The target is a DUF2132 domain-containing protein: MNTSNDPLHGKKLAEILDELLDYYGGFEGLSRKIEIRCFCIDPSVKSSLRFLRTTPWAREKVENLYLYVLRQKAKQAS

The starting antibody Fv, with its heavy (HC) and light (LC) chains each numbered sequentially: VH: EVKLVESGPELKKPGETVKISCKASGFSLTRYAINWVKQAPGKGLKWMGWITAFLGRTTYADDFKGRFAFSLETSASTAYLQINNLKNEDTATYFCARDSGHRIILPYWGQGTTLTVSS VL: DIVMTQAPATLSVTPGDRVSLSCRASQSVYNQLYWYQQKSHESPRLLLKYTSQSLSGIPSRFSGSGSGSDFTLTINSVEPEDVGMYYCQNDIGSRATFGGGTKLEIK

Predicted complex (target, then binder):
Amino acid sequence: MNTSNDPLHGKKLAEILDELLDYYGGFEGLSRKIEIRCFCIDPSVKSSLRFLRTTPWAREKVENLYLYVLRQKAKQAS
Amino acid sequence: EVKLVESGPELKKPGETVKISCKASGFSLTRYAINWVKQAPGKGLKWMGWITAFLGRTTYADDFKGRFAFSLETSASTAYLQINNLKNEDTATYFCARDSGHRIILPYWGQGTTLTVSS
Amino acid sequence: DIVMTQAPATLSVTPGDRVSLSCRASQSVYNQLYWYQQKSHESPRLLLKYTSQSLSGIPSRFSGSGSGSDFTLTINSVEPEDVGMYYCQNDIGSRATFGGGTKLEIK
């Protein structure tokens, strides 16, 4: 059973991307943090979501980066 | 028509520097990356990395971190590969290639630049 | 990095033969596997993308199969002009890796 222990439970990919873009200051900042082609070449929210939904290794990297960001935000709030 | 034209053959000595150019036409450097691929005589293809116009972003394969530098002159639609402190093992043909954008699929290749490094 | 292993290193055939070239990856590359042909003194030519998708202008005798880490390029009836090197390549992690290549030659 994997409900209360999954910090991404119920979280949509579009929301994750939106929060990462806010945290890193747009595609410029995000592309410097994580090496994924959809952030490095003519990036947009629409094209990035399409790429991530069809690219399992890339989606995993983005989700892992988001978990990192959540930990950093928790440290700042404390 | 997508076209990539590389600079001519180079003869160099160890320790020197070379700069190979790749002039692009028929597409925008803002929508595609330029990839560099090395092929030593009688050997296979070895990917060196890519460069994009978006913030001049580059990625180098591990074996090419150091003496190798990619650059773009977008106003001239030209990509460059610079190799510093040349070594004998740098003797090879160097290809530039345009990818498909978000994927590294290489449908278009330059004709290759032959570099010979010898004492 | 992902290691791409191609076999055999050299394949000597008679025109008309059906031949298979192997490409194995050290970990799953999903369907992100592309095939190239390089004839003597030429630039590489993209034959297939996403394992099995043919490009415009590529002869139908070239086909691809496989998934994950085990892939095959098949030439149904080899023509003399097919002589050359064949490379597989993946782009996992926004990086590219080529296999070592298979040389196809005519007896």
């Amino acid at each position: 059973m994997n409900t209360s222990n999954d910090p991404l439970h119920g979280k949509k990919l579009a929301e994750i991307l939106d929060e990462l873009l806010d945290y890193y200051g747009g595609f410029e900042g995000l592309s410097r943090k994580i090496e994924i082609r959809c952030f490095c070449i003519d990036p947009s929210v629409k094209s990035s979501l399409r790429f991530l939904r069809t690219t399992p290794w890339a989606r995993e990297k983005v989700e892992n980066l988001y978990l990192y960001v959540l930990r950093q935000k928790a440290k700042q709030a404390s | 028509e997508v076209k990539l034209v590389e600079s001519g053959p180079e003869l160099k000595k160890p320790g020197e520097t070379v700069k190979i150019s790749c002039k692009a036409s028929g597409f925008s450097l803002t929508r595609y990356a330029i990839n560099w691929v090395k092929q030593a005589p009688g050997k296979g293809l070895k990917w060196m990395g890519w460069i994009t116009a978006f913030l001049g972003r580059t990625t180098y394969a591990d074996d090419f971190k150091g003496r190798f530098a990619f650059s773009l002159e977008t106003s001239a639609s030209t990509a460059y590969l610079q190799i510093n402190n040349l070594k004998n093992e740098d003797t090879a043909t160097y290809f530039c290639a345009r990818d498909s954008g978000h994927r590294i699929i290489l449908p278009y290749w330059g004709q290759g630049t032959t570099l010979t490094v010898s004492s | 990095d992902i290691v791409m292993t191609q076999a055999p290193a050299t394949l000597s055939v008679t025109p008309g033969d059906r031949v298979s070239l192997s490409c194995r990856a050290s970990q799953s590359v999903y369907n992100q596997l592309y095939w190239y042909q390089q004839k003597s003194h030429e630039s590489p030519r993209l034959l297939l993308k996403y394992t099995s998708q043919s490009l415009s202008g590529i002869p139908s005798r070239f086909s691809g199969s496989g998934s994950g880490s085990d892939f095959t390029l098949t030439i149904n009836s080899v023509e003399p002009e097919d002589v050359g090197m064949y490379y597989c390549q993946n782009d996992i992690g926004s990086r590219a890796t080529f296999g070592g290549g298979t040389k196809l030659e005519i007896k």

All structures here are predicted, and every effect on binding is computed from them rather than measured.

## Variant 1: HC Trp50 and LC Gly93

Changing HC tryptophan 50 to histidine and LC glycine 93 to alanine is predicted to destabilize the complex severely. In the parent sequence, the best design so far, HC Trp50 rests against the target's Arg37 and Cys40. A smaller, more polar ring may cover that patch poorly, but the variant has no reliable modelled pose, and neither edit is tested alone.

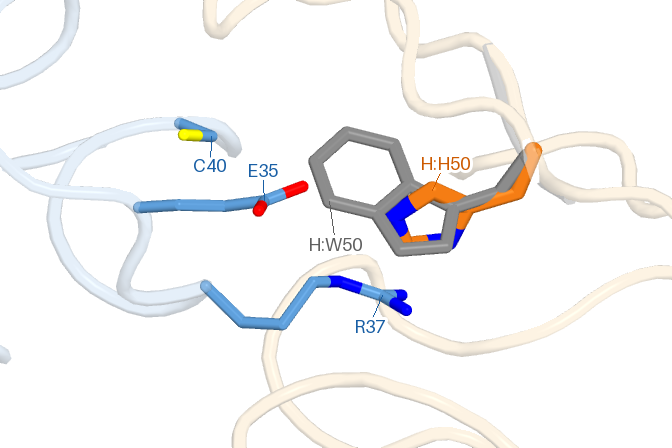
HC tryptophan 50 to histidine on the parent's pose, with the old side chain gray, the new one orange, and target Glu35, Arg37 and Cys40 blue. These views use one predicted model apiece and draw its polar contacts as dashes; the text counts only contacts that most of the models share.

## Variant 2: HC Arg31 and LC Asp91

HC arginine 31 to glycine, paired with LC aspartate 91 to glutamate, is computed to be unfavorable. Glycine gives up a glancing contact with target Asp42, while the longer glutamate brushes target Arg37 as well as Trp57. Two hydrogen bonds appear elsewhere, but losing a positive charge near Asp42 may outweigh them.

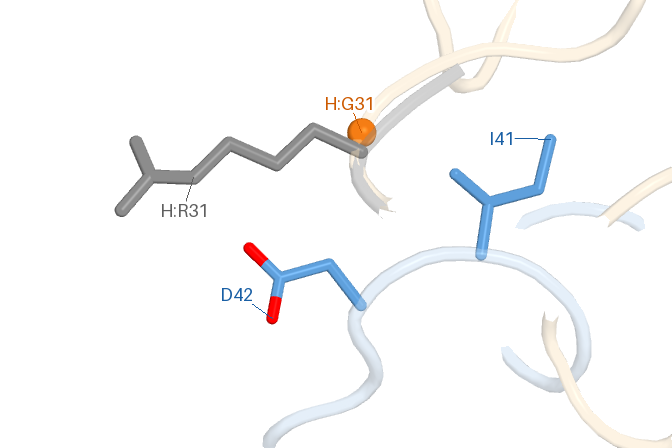
HC arginine 31 to glycine, beside target Ile41 and Asp42.

## Variant 3: HC Ala33, HC Arg57 and LC Ile92

Together, HC alanine 33 to arginine, HC arginine 57 to glycine and LC isoleucine 92 to leucine are expected to hurt badly. Glycine cannot make the hydrogen bonds that HC Arg57 offers target Ser31, and an arginine at HC 33 could crowd target Arg37 and Ile41. Without a dependable structure, the cause stays uncertain.

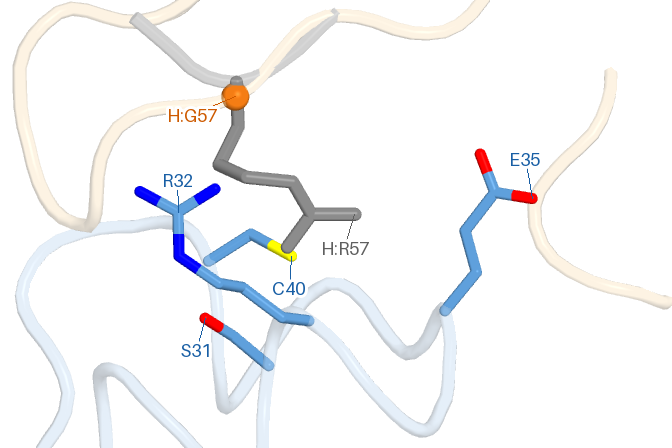
HC arginine 57 to glycine on the parent's pose, near target Ser31, Arg32, Glu35 and Cys40.

## Variant 4: HC Tyr32 and HC His102

Editing HC tyrosine 32 to leucine and HC histidine 102 to arginine leaves predicted stability about the same. Like the histidine, HC Arg102 lies against target Cys38 and Phe51. It adds hydrogen bonds to target Ser47 and the Asp42 backbone but loses packing against Ile41, and HC Thr52 loses a hydrogen bond. These changes may cancel, and the parent sequence stays.

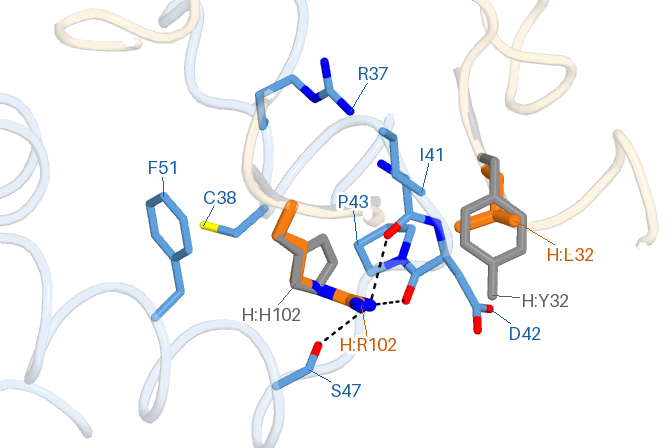
HC histidine 102 to arginine and tyrosine 32 to leucine, with target Cys38, Ile41, Asp42, Ser47 and Phe51.

## Variant 5: HC Gly101

On its own, HC glycine 101 to arginine is computed to be roughly neutral. The backbone hydrogen bond to target Arg37 survives, and the new side chain forms a salt bridge with target Asp42. The cost of desolvating and ordering a long, charged side chain may offset that gain. The edit is not kept.

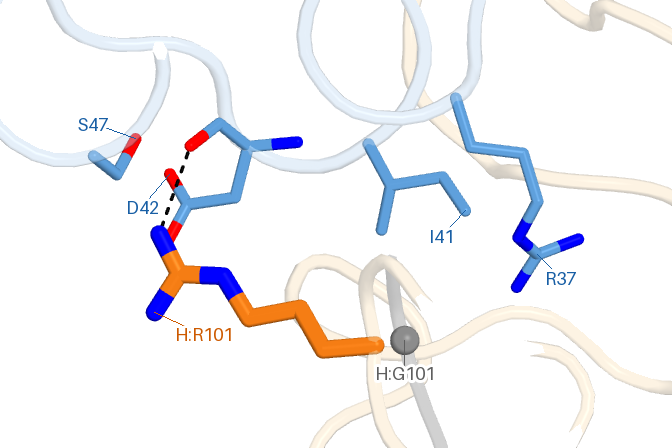
HC glycine 101 to arginine, among target Arg37, Ile41, Asp42 and Ser47.

## Variant 6: HC Phe54 and HC His102

HC phenylalanine 54 to methionine with HC histidine 102 to tryptophan is predicted to be strongly destabilizing. In the parent sequence, HC Phe54 covers target Phe27, Cys40 and Pro43, while HC His102 fits against target Cys38, Ile41 and Phe51. Removing one ring and enlarging the other could spoil both fits, though the new contacts cannot be assigned reliably.

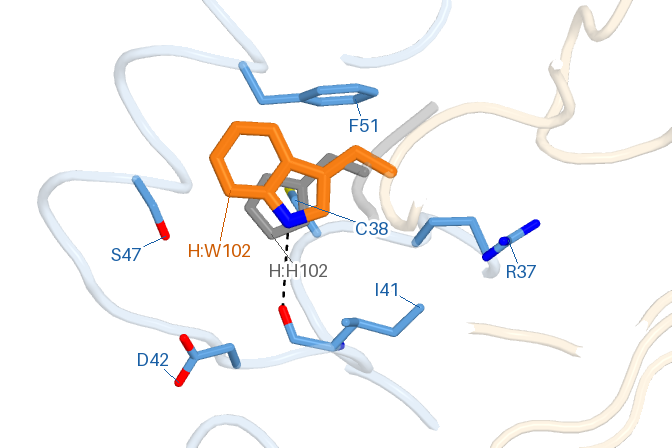
HC histidine 102 to tryptophan, with target Cys38, Ile41 and Phe51.

## Variant 7: HC Thr52

Trimming HC threonine 52 to serine is expected to make little difference. Serine retains the hydrogen bond to the backbone of target Cys40 but lacks the methyl group, and packing against target Ile41 disappears. That packing seems dispensable here, although the parent sequence keeps its threonine.

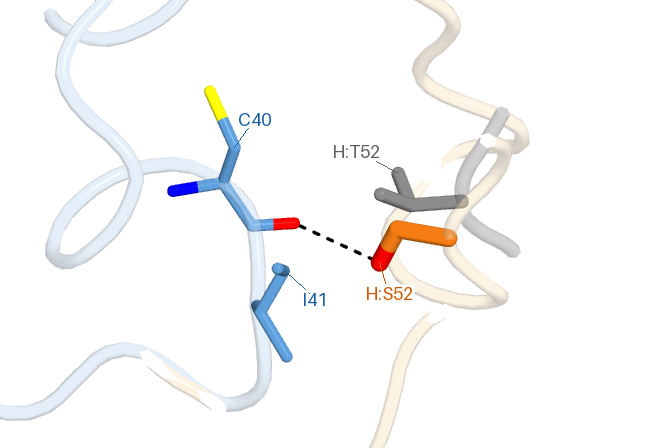
HC threonine 52 to serine, next to target Cys40 and Ile41.

## Variant 8: HC Ile104 and HC Pro107

Changing HC isoleucine 104 to leucine and HC proline 107 to glutamate is predicted to stabilize the complex. Isoleucine only grazes target Arg37, whereas leucine, which branches farther from the backbone, settles against it as HC Trp50 loses that contact. HC 107 has no lasting contact with the target before or after, so any contribution is probably indirect, perhaps through loop shape. Both edits enter the parent sequence.

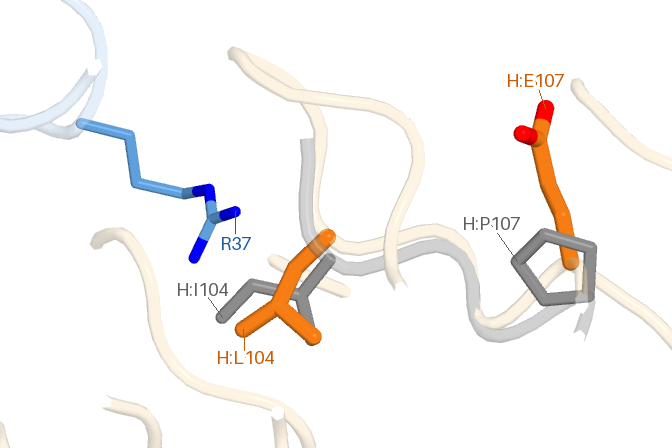
HC isoleucine 104 to leucine and proline 107 to glutamate, with target Arg37.

## Variant 9: HC Phe54, HC Thr59 and HC His102

The combination of HC phenylalanine 54 to histidine, threonine 59 to lysine and histidine 102 to aspartate is computed to be highly unfavorable. HC 54 loses its packing against target Phe27 and Cys40, and HC 102 lets go of target Cys38 and Ile41, keeping only Phe51. HC Lys59 gains a salt bridge to target Glu35, apparently too little to repay the lost nonpolar contact and hydrogen bonds.

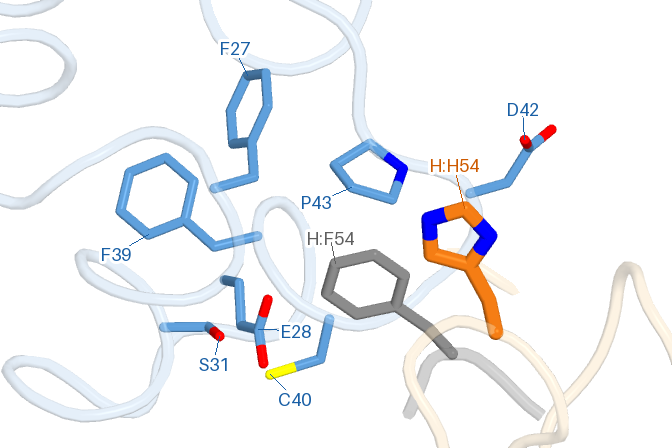
HC phenylalanine 54 to histidine, near target Phe27, Cys40, Asp42 and Pro43.

## Variant 10: HC Arg57, LC Ile92 and LC Gly93

HC arginine 57 to leucine, LC isoleucine 92 to valine and LC glycine 93 to phenylalanine are together expected to help. The arginine hydrogen-bonds to target Glu28 and Ser31, but sits close to the like charge of target Arg32. Leucine gives up those bonds, removes that charge and leans on target Cys40.

Meanwhile, LC Phe93 lays a ring against target Trp57 and Lys61, which glycine hardly reaches, and LC Val92 maintains contact with Trp57. Charge relief and added packing are both plausible explanations, and all three edits carry forward.

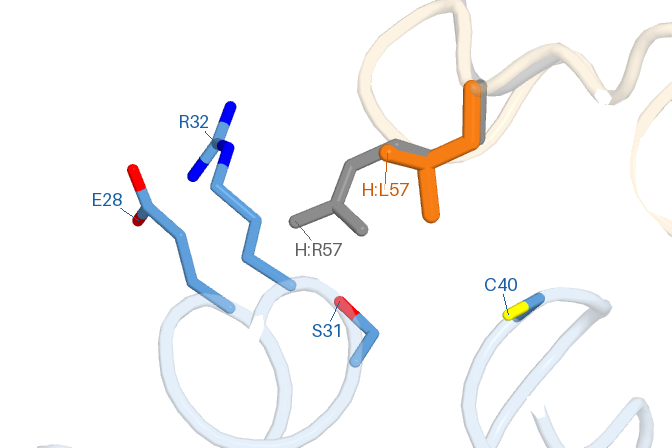
HC arginine 57 to leucine, with target Glu28, Ser31, Arg32 and Cys40.

## Variant 11: HC Tyr32, HC Phe54 and HC Thr59

This variant takes HC tyrosine 32 to tryptophan, phenylalanine 54 to glutamate and threonine 59 to aspartate, and is predicted to destabilize the complex greatly. No trustworthy pose emerges. In the parent's geometry, the new acids would sit near target Glu28 and Glu35, suggesting repulsion on top of the lost HC Phe54 ring.

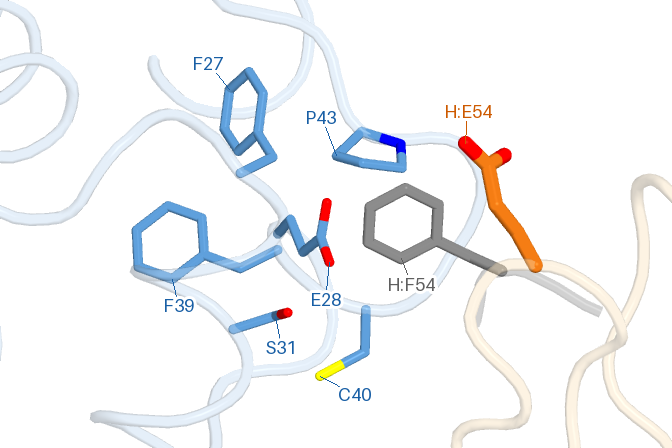
HC phenylalanine 54 to glutamate on the parent's pose, near target Phe27, Glu28, Cys40 and Pro43.

## Variant 12: HC Ala33

The single edit of HC alanine 33 to glycine is computed to be favorable. Either residue only skims target Arg37 and Ile41, but the neighbors change: HC Trp50 now presses against target Glu35 and Arg37, and HC Thr52 against Ile41. Removing a methyl group may let them settle closer, although HC His102 loses a backbone hydrogen bond. The glycine joins the parent sequence.

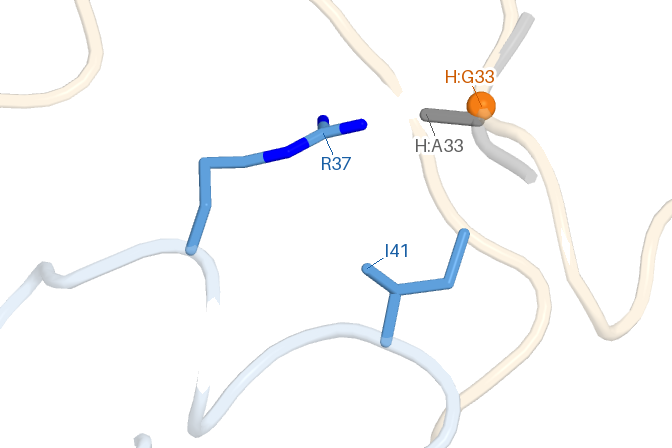
HC alanine 33 to glycine, beside target Arg37 and Ile41.

## Variant 13: LC Tyr30

Changing LC tyrosine 30 to serine is expected to hurt considerably. The tyrosine lies against target Pro56 and Trp57, while serine makes no stable contact. Heavy-chain contacts with target Glu35 and Thr54 also fall away, suggesting that this tyrosine helps position the whole antibody.

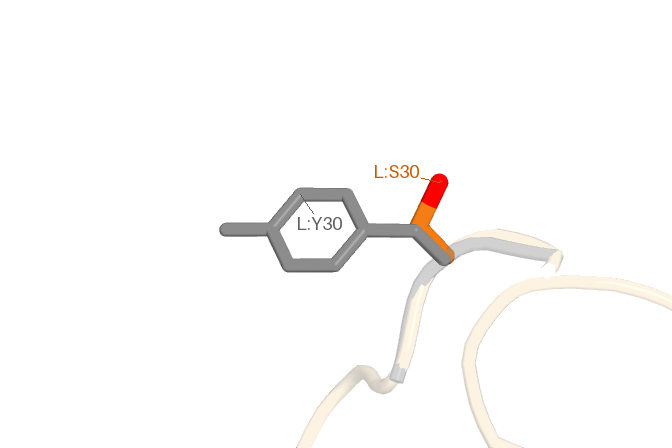
LC tyrosine 30 to serine, with the parent laid onto the variant's pose.

## Variant 14: HC Thr59 and LC Tyr30

Pairing HC threonine 59 to isoleucine with LC tyrosine 30 to phenylalanine is computed to be very unfavorable. Each edit removes a hydroxyl, and isoleucine cannot reproduce the threonine's hydrogen bond to target Glu35. Keeping a ring at LC 30 is not enough in this pairing, but the pose is uncertain and either edit could be responsible.

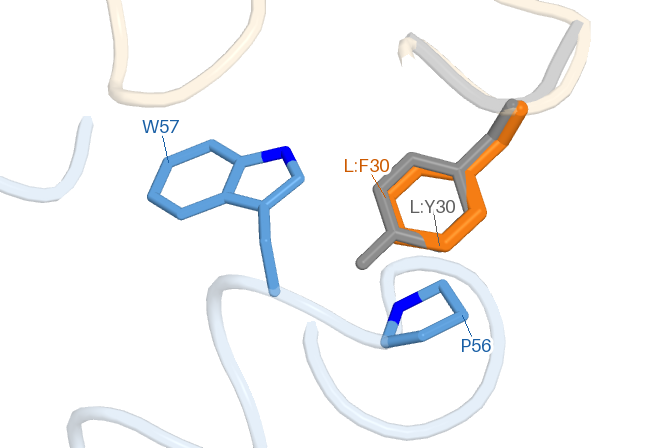
LC tyrosine 30 to phenylalanine on the parent's pose, with target Pro56 and Trp57.

## Variant 15: HC Gly101, HC Arg103 and LC Asp91

With HC glycine 101 to glutamate, HC arginine 103 to isoleucine and LC aspartate 91 to serine, the complex is predicted to be far less stable. Isoleucine cannot replace the hydrogen bonds from HC Arg103 to target Thr54 and Thr55, and HC Glu101 might repel target Asp42. Both ideas are inferences, since the variant cannot be placed with confidence.

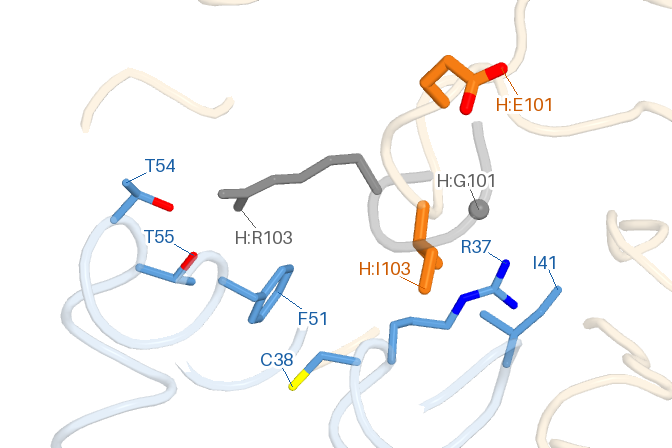
HC arginine 103 to isoleucine and glycine 101 to glutamate on the parent's pose, near target Arg37, Phe51, Thr54 and Thr55.

## Variant 16: HC Leu55 and HC Leu57

HC leucine 55 to phenylalanine plus HC leucine 57 to isoleucine is expected to hurt a great deal. The two leucines contact target Glu28 and Cys40, respectively. Both replacements remain hydrophobic, so size or branching may be the problem, but there is no reliable structure to confirm it.

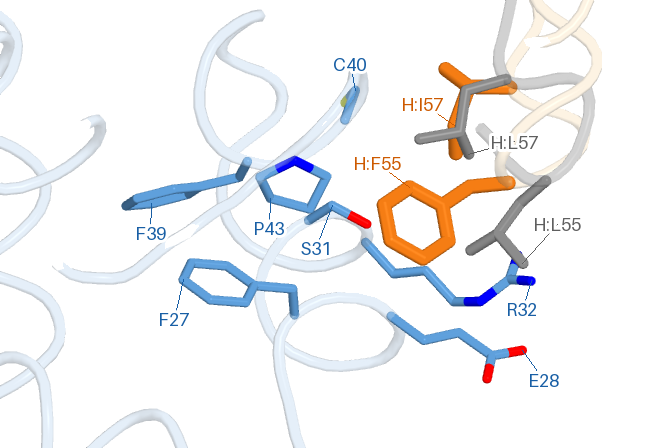
HC leucine 55 to phenylalanine and leucine 57 to isoleucine, with target Phe27, Glu28, Ser31 and Cys40.

## Variant 17: LC Tyr30 and LC Asp91

Editing LC tyrosine 30 to valine and LC aspartate 91 to asparagine is computed to be strongly unfavorable. The binding geometry is unresolved, but valine is probably too short to cover target Pro56 and Trp57, echoing the serine result. LC Asp91 only brushes Trp57, though its edit may also contribute.

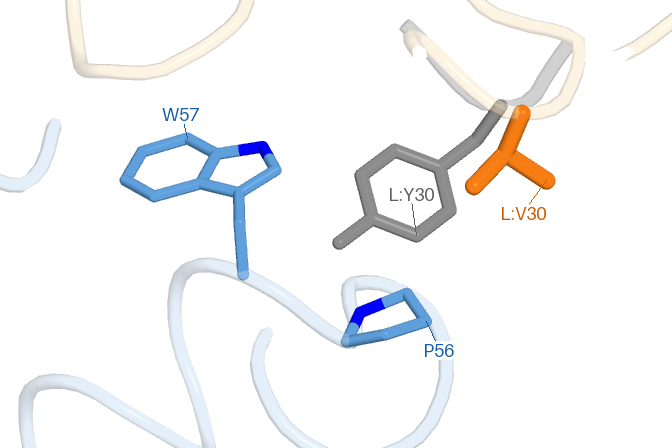
LC tyrosine 30 to valine on the parent's pose, beside target Pro56 and Trp57.

## Variant 18: HC Asp99, HC Arg103 and LC Ser94

HC aspartate 99 to alanine, HC arginine 103 to proline and LC serine 94 to proline are predicted to destabilize the complex sharply. In the parent sequence, HC Asp99 forms a salt bridge with target Arg37, and LC Ser94 hydrogen-bonds to that arginine's backbone. The edits replace both partners along with HC Arg103, and the prolines may distort their loops. No dependable pose is available to separate these effects.

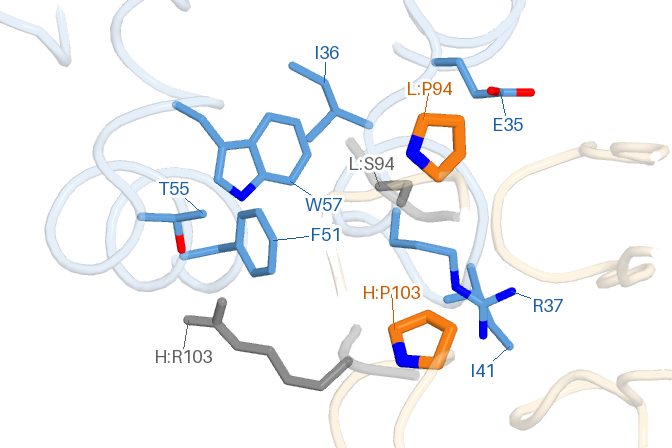
LC serine 94 to proline and HC arginine 103 to proline on the parent's pose, with target Arg37, Phe51, Thr55 and Trp57.

## What this target wants

The best design is variant 12, which carries HC Gly33, Leu57, Leu104 and Glu107 with LC Val92 and Phe93. Its modelled interface is confident, and it is computed to be far more favorable than the start.

Its sequence: VH: EVKLVESGPELKKPGETVKISCKASGFSLTRYGINWVKQAPGKGLKWMGWITAFLGLTTYADDFKGRFAFSLETSASTAYLQINNLKNEDTATYFCARDSGHRLILEYWGQGTTLTVSS VL: DIVMTQAPATLSVTPGDRVSLSCRASQSVYNQLYWYQQKSHESPRLLLKYTSQSLSGIPSRFSGSGSGSDFTLTINSVEPEDVGMYYCQNDVFSRATFGGGTKLEIK

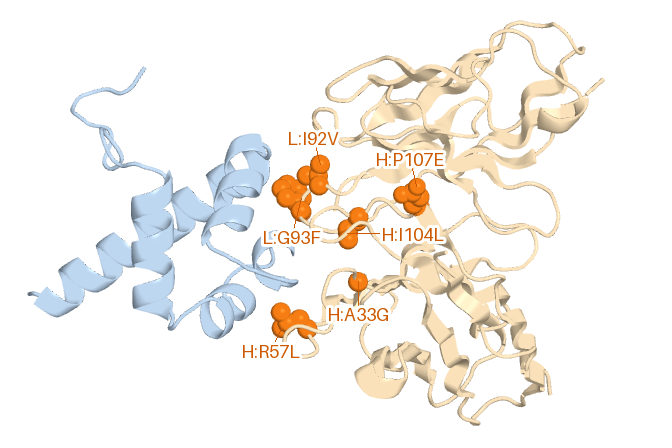
The final complex, with the target pale blue, the antibody pale orange and side chains that differ from the start as orange spheres.

The predictions favor aromatic cover on two target patches: HC Phe54 over Phe27, Cys40 and Pro43, and LC Tyr30 and Phe93 around Pro56, Trp57 and Lys61. Of these, only LC Tyr30 is supported by an isolated edit. Leucines suit HC 55, 57 and 104, while glycine at HC 33 appears to leave its neighbors room to pack.

The favored interface also surrounds target Arg37 with an acid at HC 99, a serine at LC 94 and packing from HC Trp50 and Leu104. Target Glu35 pairs with HC Thr59 and LC Arg95. HC His102 and Arg103 cover target Phe51, with the arginine also bonding to target Thr54 and Thr55. Serine is tolerated at HC 52 and arginine at HC 101 or 102, without predicted gain.

The predictions argue against small side chains at LC 30 and, more tentatively because the edits come in groups, against losing the HC Phe54 ring, placing acids near target Glu28, Glu35 or Asp42, holding a positive charge beside target Arg32, and putting prolines at contacting loop positions.